# Fitting a helical minibinder to a PqqD family protein

This site on a PqqD family protein from Pseudomonas posed a problem of mixed chemistry. Hydrophobic side chains lay among serines, amides and acids, so a 70-residue minibinder had to cover greasy surface without stranding polar groups away from water. All structures and outcomes here were computed, and none came from an assay.

Target sequence: MAKITRNYSINTNYRESEVGDQILLYDPVDDEFHALNLAAKLIWDTFKMGGTENDILQTYIQFFGADPGNFKADIKSAINDLSAKEILELKQRGLRYPVKQIVKLSPHAHPLMYETPNIISYKSAWMKANHPSAYLSVKFSDRWGPACD

Starting binder: MLSKEQIKEIYKSAKKNTGAKEIEDWFIKNYKPKHAEEFSKLLVLMQVTSEERSIALFEEAQKKYPQKKQ

Computed backbone of the complex, before any changes:
């Protein structure tokens, strides 16, 4: 019997700027920025590749080691937060046949300290006033080459 | 190069939403534009991560990006 599953996808209109193992996103429709820590970025990355909530759980184990008992709940809470911010879109509810497991492998020799997924959004005007270099870098990346010193 | 203690102060300021523009202006003055962009993004990301993680990422960036010579 096939299971009813939820399928999320990323909002493909966003500009992405990776910063270490974290990410800044720019939403051109709402003119907003979203900062995602590592745990939240792993959710974004997994859905970008077409993965599932279980793929995210396995990816958390790869990066952070043994589940302290709250990975599943934290992942669900973060997906709801990302959906409410329109960073993720519910694409389909229905029967789904997984093609293959998509688990991101950690490049680190040892598990990292787990920090819960965290997403903070900023209005463009606030970003411009307080972090003009990040604002320009993420919003206008191809327009700010070396000549824009 | 900023010390670990100075990075801790930057982190505390970031969490209080104080002094962000002053800190940003320092990086614009002391680094090439493309490098200042990276530090600016790190400053924004301090809001979503721990002090210890933020210090580690910041220290990595300081090793990677030299200050410009005036």
């Amino acid at each position: 019997m096939a299971k009813i599953t939820r399928n999320y996808s990323i909002n493909t209109n966003y500009r992405e700027s990776e910063v270490g193992d974290q990410i800044l996103l720019y939403d051109p429709v709402d003119d907003e920025f979203h900062a995602l820590n590592l745990a939240a970025k792993l959710i974004w990355d997994t859905f970008k590749m077409g993965g599932t909530e279980n793929d995210i759980l396995q990816t958390y184990i790869q990066f952070f080691g043994a589940d302290p008992g709250n990975f599943k709940a934290d992942i669900k809470s973060a997906i709801n937060d990302l959906s409410a911010k329109e960073i993720l879109e519910l694409k389909q509810r229905g029967l789904r046949y997984p093609v293959k497991q998509i688990v991101k492998l950690s490049p680190h020799a040892h598990p990292l300290m787990y920090e819960t997924p965290n997403i903070i959004s900023y209005k463009s005007a606030w970003m411009k006033a307080n972090h003009p270099s990040a604002y320009l870098s993420v919003k206008f990346s191809d327009r700010w080459g070396p000549a824009c010193d | 190069m900023l010390s670990k203690e100075q990075i801790k102060e930057i982190y505390k300021s970031a969490k209080k939403n104080t002094g962000a523009k002053e800190i940003e202006d320092w990086f614009i003055k002391n680094y090439k534009p493309k490098h200042a962009e990276e530090f600016s993004k790190l400053l924004v990301l301090m809001q979503v991560t721990s002090e210890e993680r933020s210090i580690a990422l910041f220290e990595e960036a300081q090793k990677k990006y030299p200050q410009k010579k005036q």

Each variant added mutations to the current lead, the best binder up to that point.

## Helix 3 and its surroundings

Swapped into the starting design, p.Ala36Leu/p.Ser40Ile impaired predicted binding. On binder helix 3, Leu36 found no steady partner, while Ile40 stayed against target Ser133 and Ala134 but lost serine's hydrogen bond to the Ala134 backbone. The missing hydroxyl was a plausible cause.

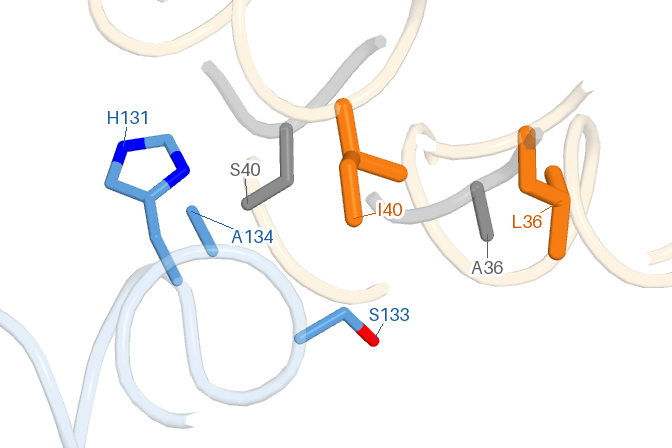
Mutations p.Ala36Leu/p.Ser40Ile near target His131, Ser133 and Ala134, with old side chains gray, new ones orange and target residues blue. The close-ups each come from a single predicted structure, whose polar contacts are dashed; some don't hold up in repeat predictions, and the text doesn't count them.

The p.Leu42Ile/p.Val44Ser variant was expected to come out about level with the current lead and was not kept. Binder Ile42 only grazed target Val19. Ser44 gave up valine's packing against target Leu24 and Tyr122, but its backbone hydrogen-bonded to that tyrosine, perhaps compensating.

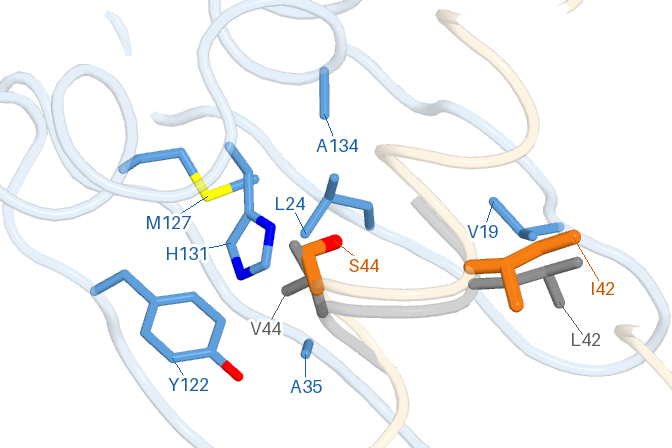
Mutations p.Leu42Ile/p.Val44Ser beside target Val19, Leu24, Tyr122 and Met127.

Against the same baseline, p.Lys41Asp/p.Leu45Asn sharply lowered predicted affinity. Binder Lys41 had hydrogen-bonded to target Ser17 and, with Leu45, covered target Val19. The variant could not be placed reliably, suggesting that short polar groups were poor replacements for that hydrocarbon surface.

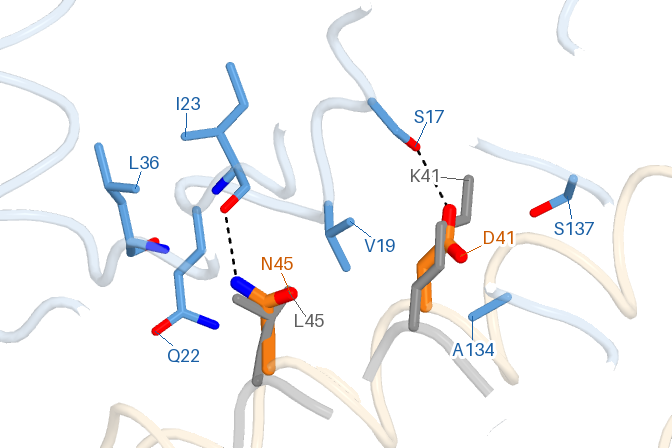
Mutations p.Lys41Asp/p.Leu45Asn with target Ser17, Val19, Gln22 and Ala134.

Introducing p.Val44Phe/p.Glu52Arg severely impaired modelled binding. Binder Phe44 added contacts with target Ala35 and Trp126, while position 52 still only brushed target Met113. Binder Val48 lost its backbone hydrogen bond to target Asn37, so the bulky ring may have shifted the helix.

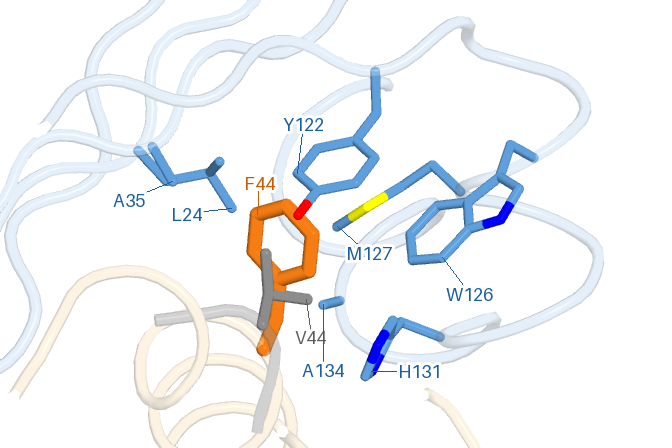
Mutation p.Val44Phe among target Leu24, Ala35, Tyr122 and Trp126.

The prediction put p.Lys41Arg/p.Arg53Ile behind the current lead. Binder Arg41 gained a hydrogen bond to target Ser137, but binder Glu37 lost its own bond to that serine. On helix 4, Ile53 touched target Glu115 but forfeited the salt bridge to target Asp21, possibly an unfavorable trade.

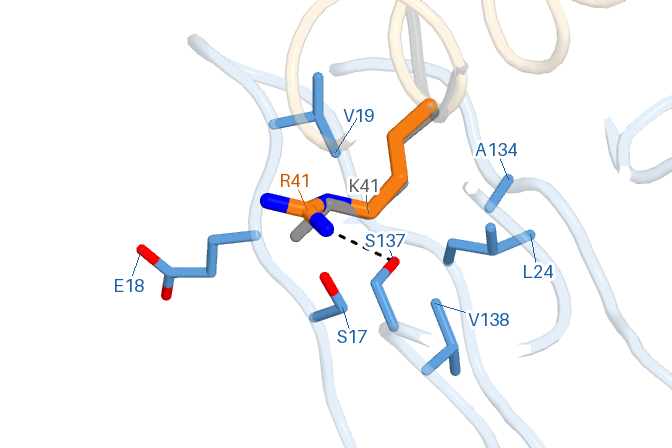
Mutation p.Lys41Arg beside target Ser17, Val19, Leu24 and Ser137.

## Helices 2 and 3 around target His131

Relative to the starting design, p.Ala20Leu/p.Ile28Thr raised predicted affinity, and this variant became the current lead. On binder helix 2, Leu20 reached target His131 as well as Asn130, while position 28 stayed peripheral. The extra packing probably helped, even as binder Glu24 lost its hydrogen bonds to target Ser133, but neither mutation was tried alone.

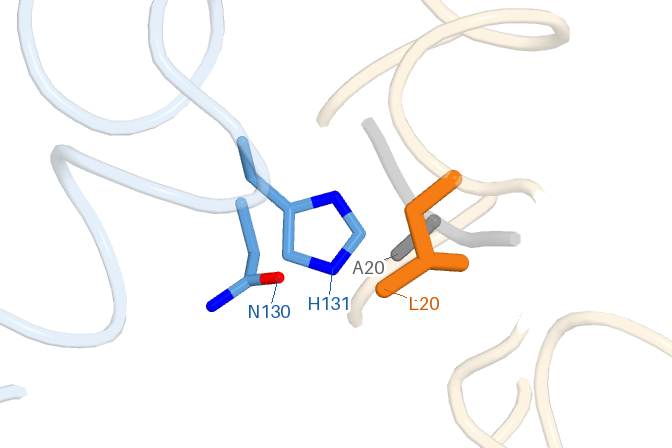
Mutation p.Ala20Leu next to target Asn130 and His131.

Placed in this new lead, p.Lys41Glu/p.Val44Ile greatly weakened computed binding. Binder Glu41 kept hydrogen bonds to target Ser17 and Ser137 but lost packing against Ser137 and Val138, and Ile44 retained valine's partners. These modest shifts did not explain so large a drop, though reversed charge or extra bulk might have contributed.

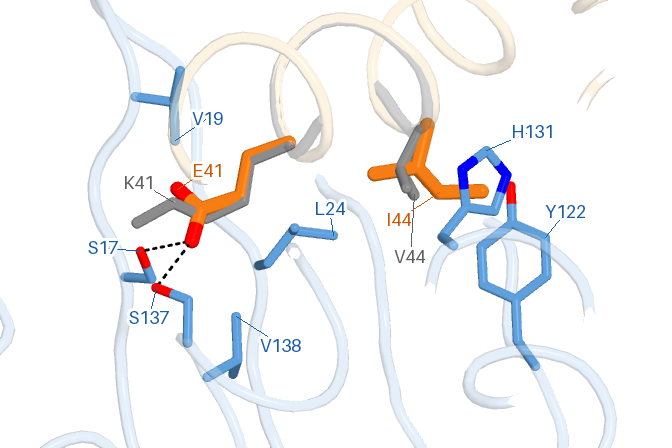
Mutations p.Lys41Glu/p.Val44Ile with target Ser17, Tyr122, Ser137 and Val138.

If tested, p.Glu37Ser/p.Val44Ser was expected to fall far behind the current lead, and no dependable binding arrangement emerged. Binder Glu37 had rested against target Ser133 and hydrogen-bonded to Ser137. Since Ser44 had been tolerated earlier, suspicion fell on shortening residue 37, or on trimming both together.

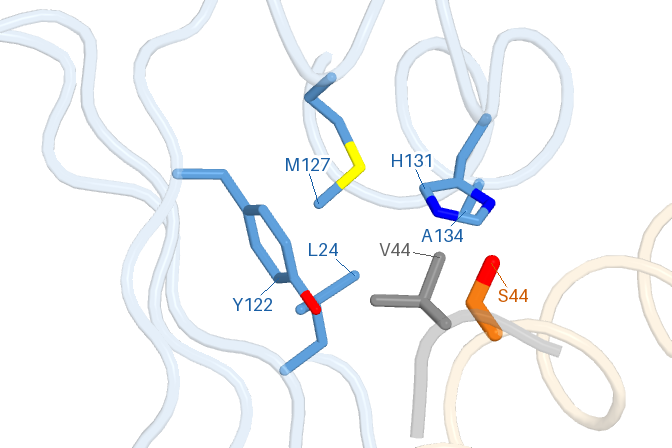
Mutation p.Val44Ser near target Leu24, Tyr122, Met127 and His131.

With the current lead as baseline, p.Glu24Asp/p.Gln47Lys raised predicted affinity, and both mutations were carried forward. Binder Asp24 restored hydrogen bonds to the side chain and backbone of target Ser133, a natural role for a short carboxylate. Lys47 kept contact with target Tyr122, reached Trp126 and hydrogen-bonded to His131. Lysine's long chain can lie well against aromatic rings, so either mutation could have helped.

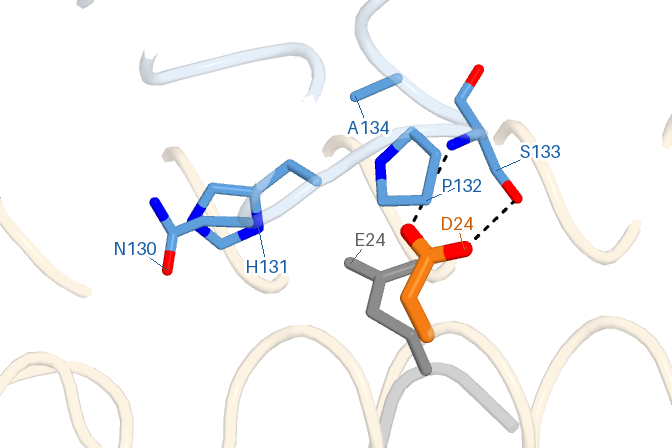
Mutation p.Glu24Asp beside target His131, Pro132 and Ser133.

Swapping in p.Leu20Ile/p.Leu45Arg badly impaired modelled binding and left the binder's placement uncertain. Binder Leu20 had covered target Trp126, Asn130 and His131, and Leu45 had met target Val19, Gln22 and Ala35. Altered branching at one patch and new charge at the other may have unsettled both.

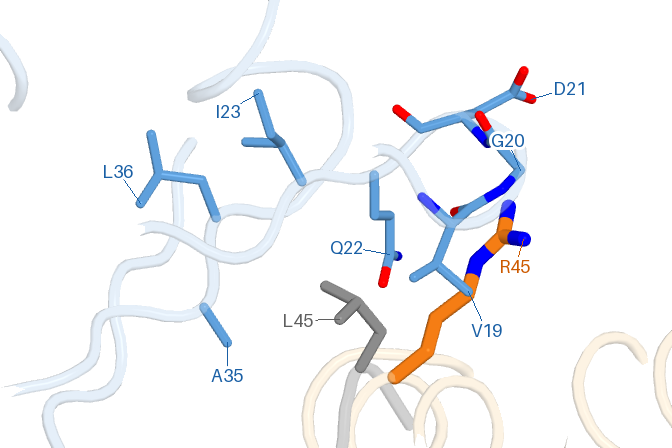
Mutation p.Leu45Arg with target Val19, Gln22 and Ala35.

The p.Asp24Glu/p.Ser40Gln variant was predicted to trail the current lead. Binder Glu24 still hydrogen-bonded to target Ser133 but no longer packed against His131, and Gln40 lost the bond to the target's Ala134 backbone. Binder Lys21 also let go of target Asn130 and Pro132, as though longer side chains held helix 2 away.

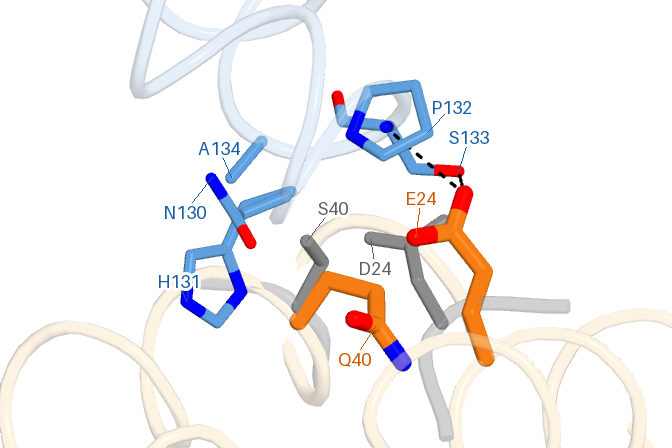
Mutations p.Asp24Glu/p.Ser40Gln near target His131, Pro132, Ser133 and Ala134.

Compared with the current lead, p.Leu20Phe/p.Val44Ser lowered computed affinity. Binder Phe20 reached the same target residues as leucine, while Ser44 again lost target Leu24 and gained a backbone bond to Tyr122. Binder Asn17 lost touch with target Trp126, hinting at an awkward fit for the ring, although the contacts gave no clear cause.

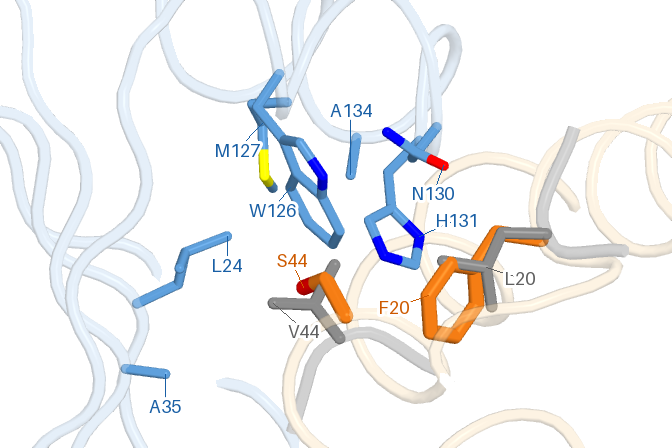
Mutations p.Leu20Phe/p.Val44Ser among target Leu24, Trp126, Asn130 and His131.

## The target's strands and neighboring aromatic rings

Added to the current lead, p.Lys21Tyr/p.Leu45Arg strongly impaired predicted binding, with no trustworthy complex to inspect. Binder Lys21 had leaned on target Pro132 and shared a backbone hydrogen bond with Asn130. Disturbing that contact while bringing charge beside target Val19 may have been too much.

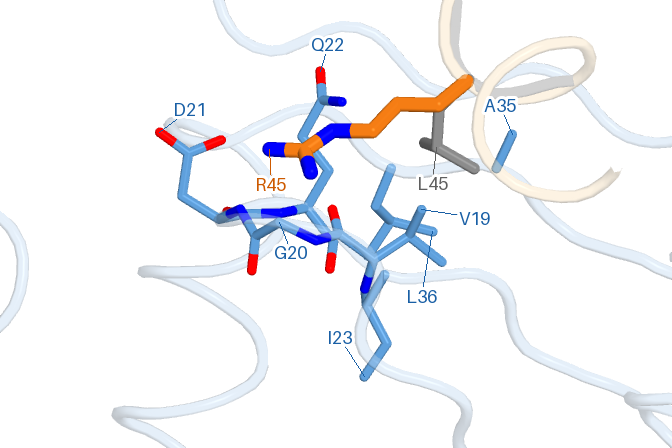
Mutation p.Leu45Arg, laid onto the earlier design's pose, near target Val19, Gln22 and Ala35.

The p.Leu42Ile/p.Lys47Glu variant was expected to finish roughly even with the current lead, which stayed in place. Binder Ile42 held on to target Val19. Glu47 exchanged target Trp126 and His131 for packing against Ile120 and a hydrogen bond to Tyr122, suggesting that this position did not require positive charge.

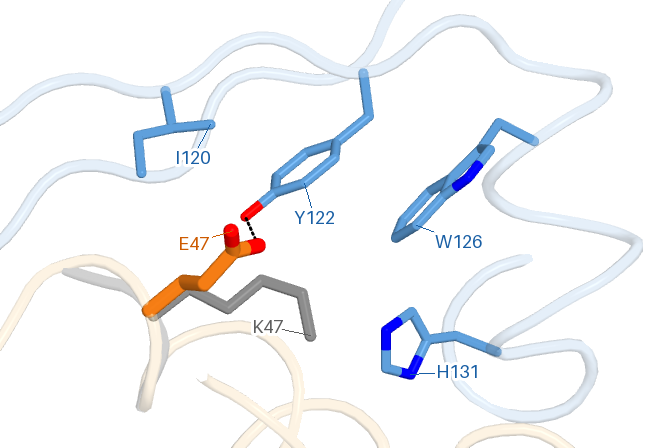
Mutation p.Lys47Glu beside target Ile120, Tyr122, Trp126 and His131.

From the same baseline, p.Leu45Arg/p.Lys47Leu reduced modelled affinity. This time binder Arg45 found a place, keeping leucine's partners and hydrogen-bonding to target Gln22 and the Val19 backbone. Leu47, however, lost lysine's contacts with target Tyr122, Trp126 and His131. That loss, or the cost of partly burying arginine, may have outweighed the new bonds.

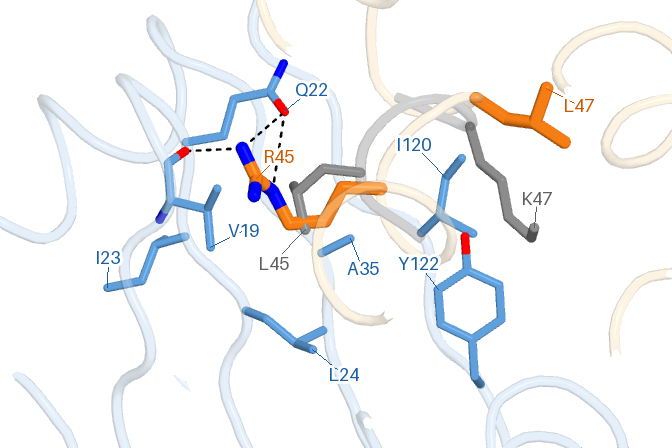
Mutations p.Leu45Arg/p.Lys47Leu with target Val19, Gln22, Ile120 and Tyr122.

Substituting p.Val44Ala/p.Arg53Lys left predicted binding essentially unaltered, and the pair was not adopted. Binder Lys53 preserved the salt bridge to target Asp21. Ala44 lost packing against target Leu24 and Met127 but, like serine, made a possibly compensating backbone bond to Tyr122.

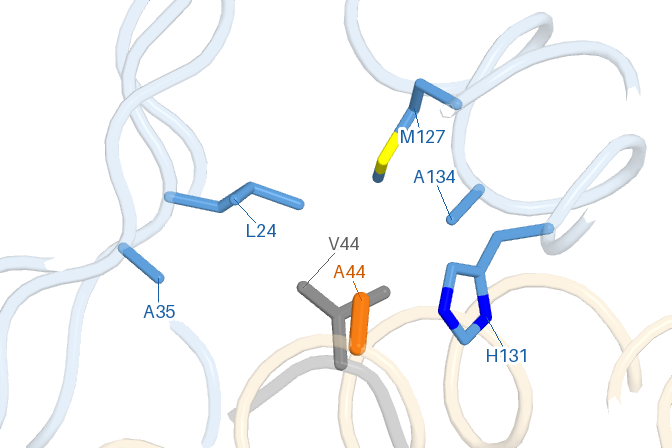
Mutation p.Val44Ala near target Leu24, Met127 and His131.

## The target's helical face

Against the current lead, p.Leu20Met/p.Glu37Pro kept computed affinity near baseline and was not retained. Binder Met20 touched target Asn130 and His131 but not Trp126, and Pro37 rested on target Ser137 without a hydrogen bond. Glutamate's bond therefore looked dispensable, and its loss alone was unlikely to explain the earlier result with Ser37.

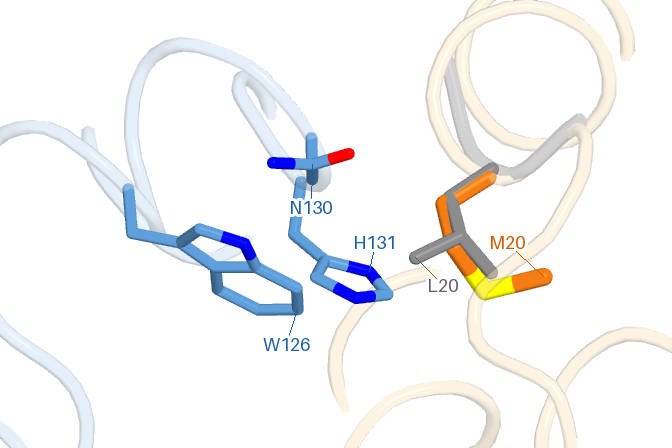
Mutation p.Leu20Met beside target Trp126, Asn130 and His131.

## The interface as a whole

The best design carried p.Ala20Leu/p.Glu24Asp/p.Ile28Thr/p.Gln47Lys and was predicted to bind far better than the start.

Final binder: MLSKEQIKEIYKSAKKNTGLKEIDDWFTKNYKPKHAEEFSKLLVLMKVTSEERSIALFEEAQKKYPQKKQ

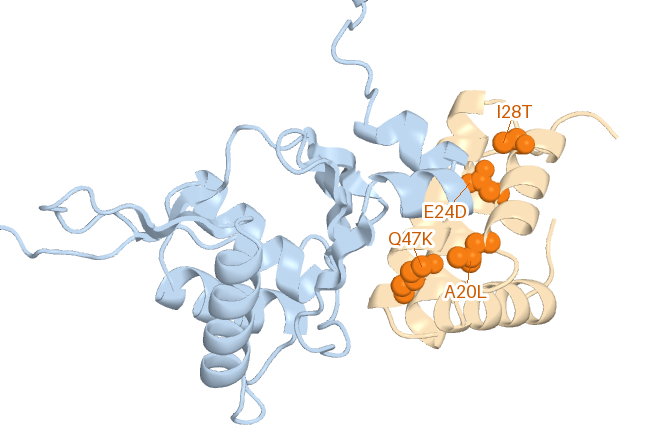
The final complex, with the target pale blue, the binder pale orange and side chains that differ from the start as orange spheres.

Binder helix 3 carried most of the modelled interface, through positions 40, 41, 44, 45, 47 and the unvaried Val48. Because mutations came in pairs, the preference at each position remained an inference. The predictions favored serine at 40 to bond with the target backbone, lysine at 41 for reach and a polar tip, and leucine at 45 against target Val19. Position 44 suited valine, with alanine or serine tolerated in some pairings, and 47 suited a long polar side chain of either charge.

Around that core, they favored leucine or methionine at binder position 20, a short acid at 24 facing target Ser133, and a positive residue at 53 near target Asp21, although one variant lost that salt bridge without evident cost. They disfavored variants with acids at 41, larger side chains at 40 or 44, asparagine or arginine at 45, or serines at both 37 and 44.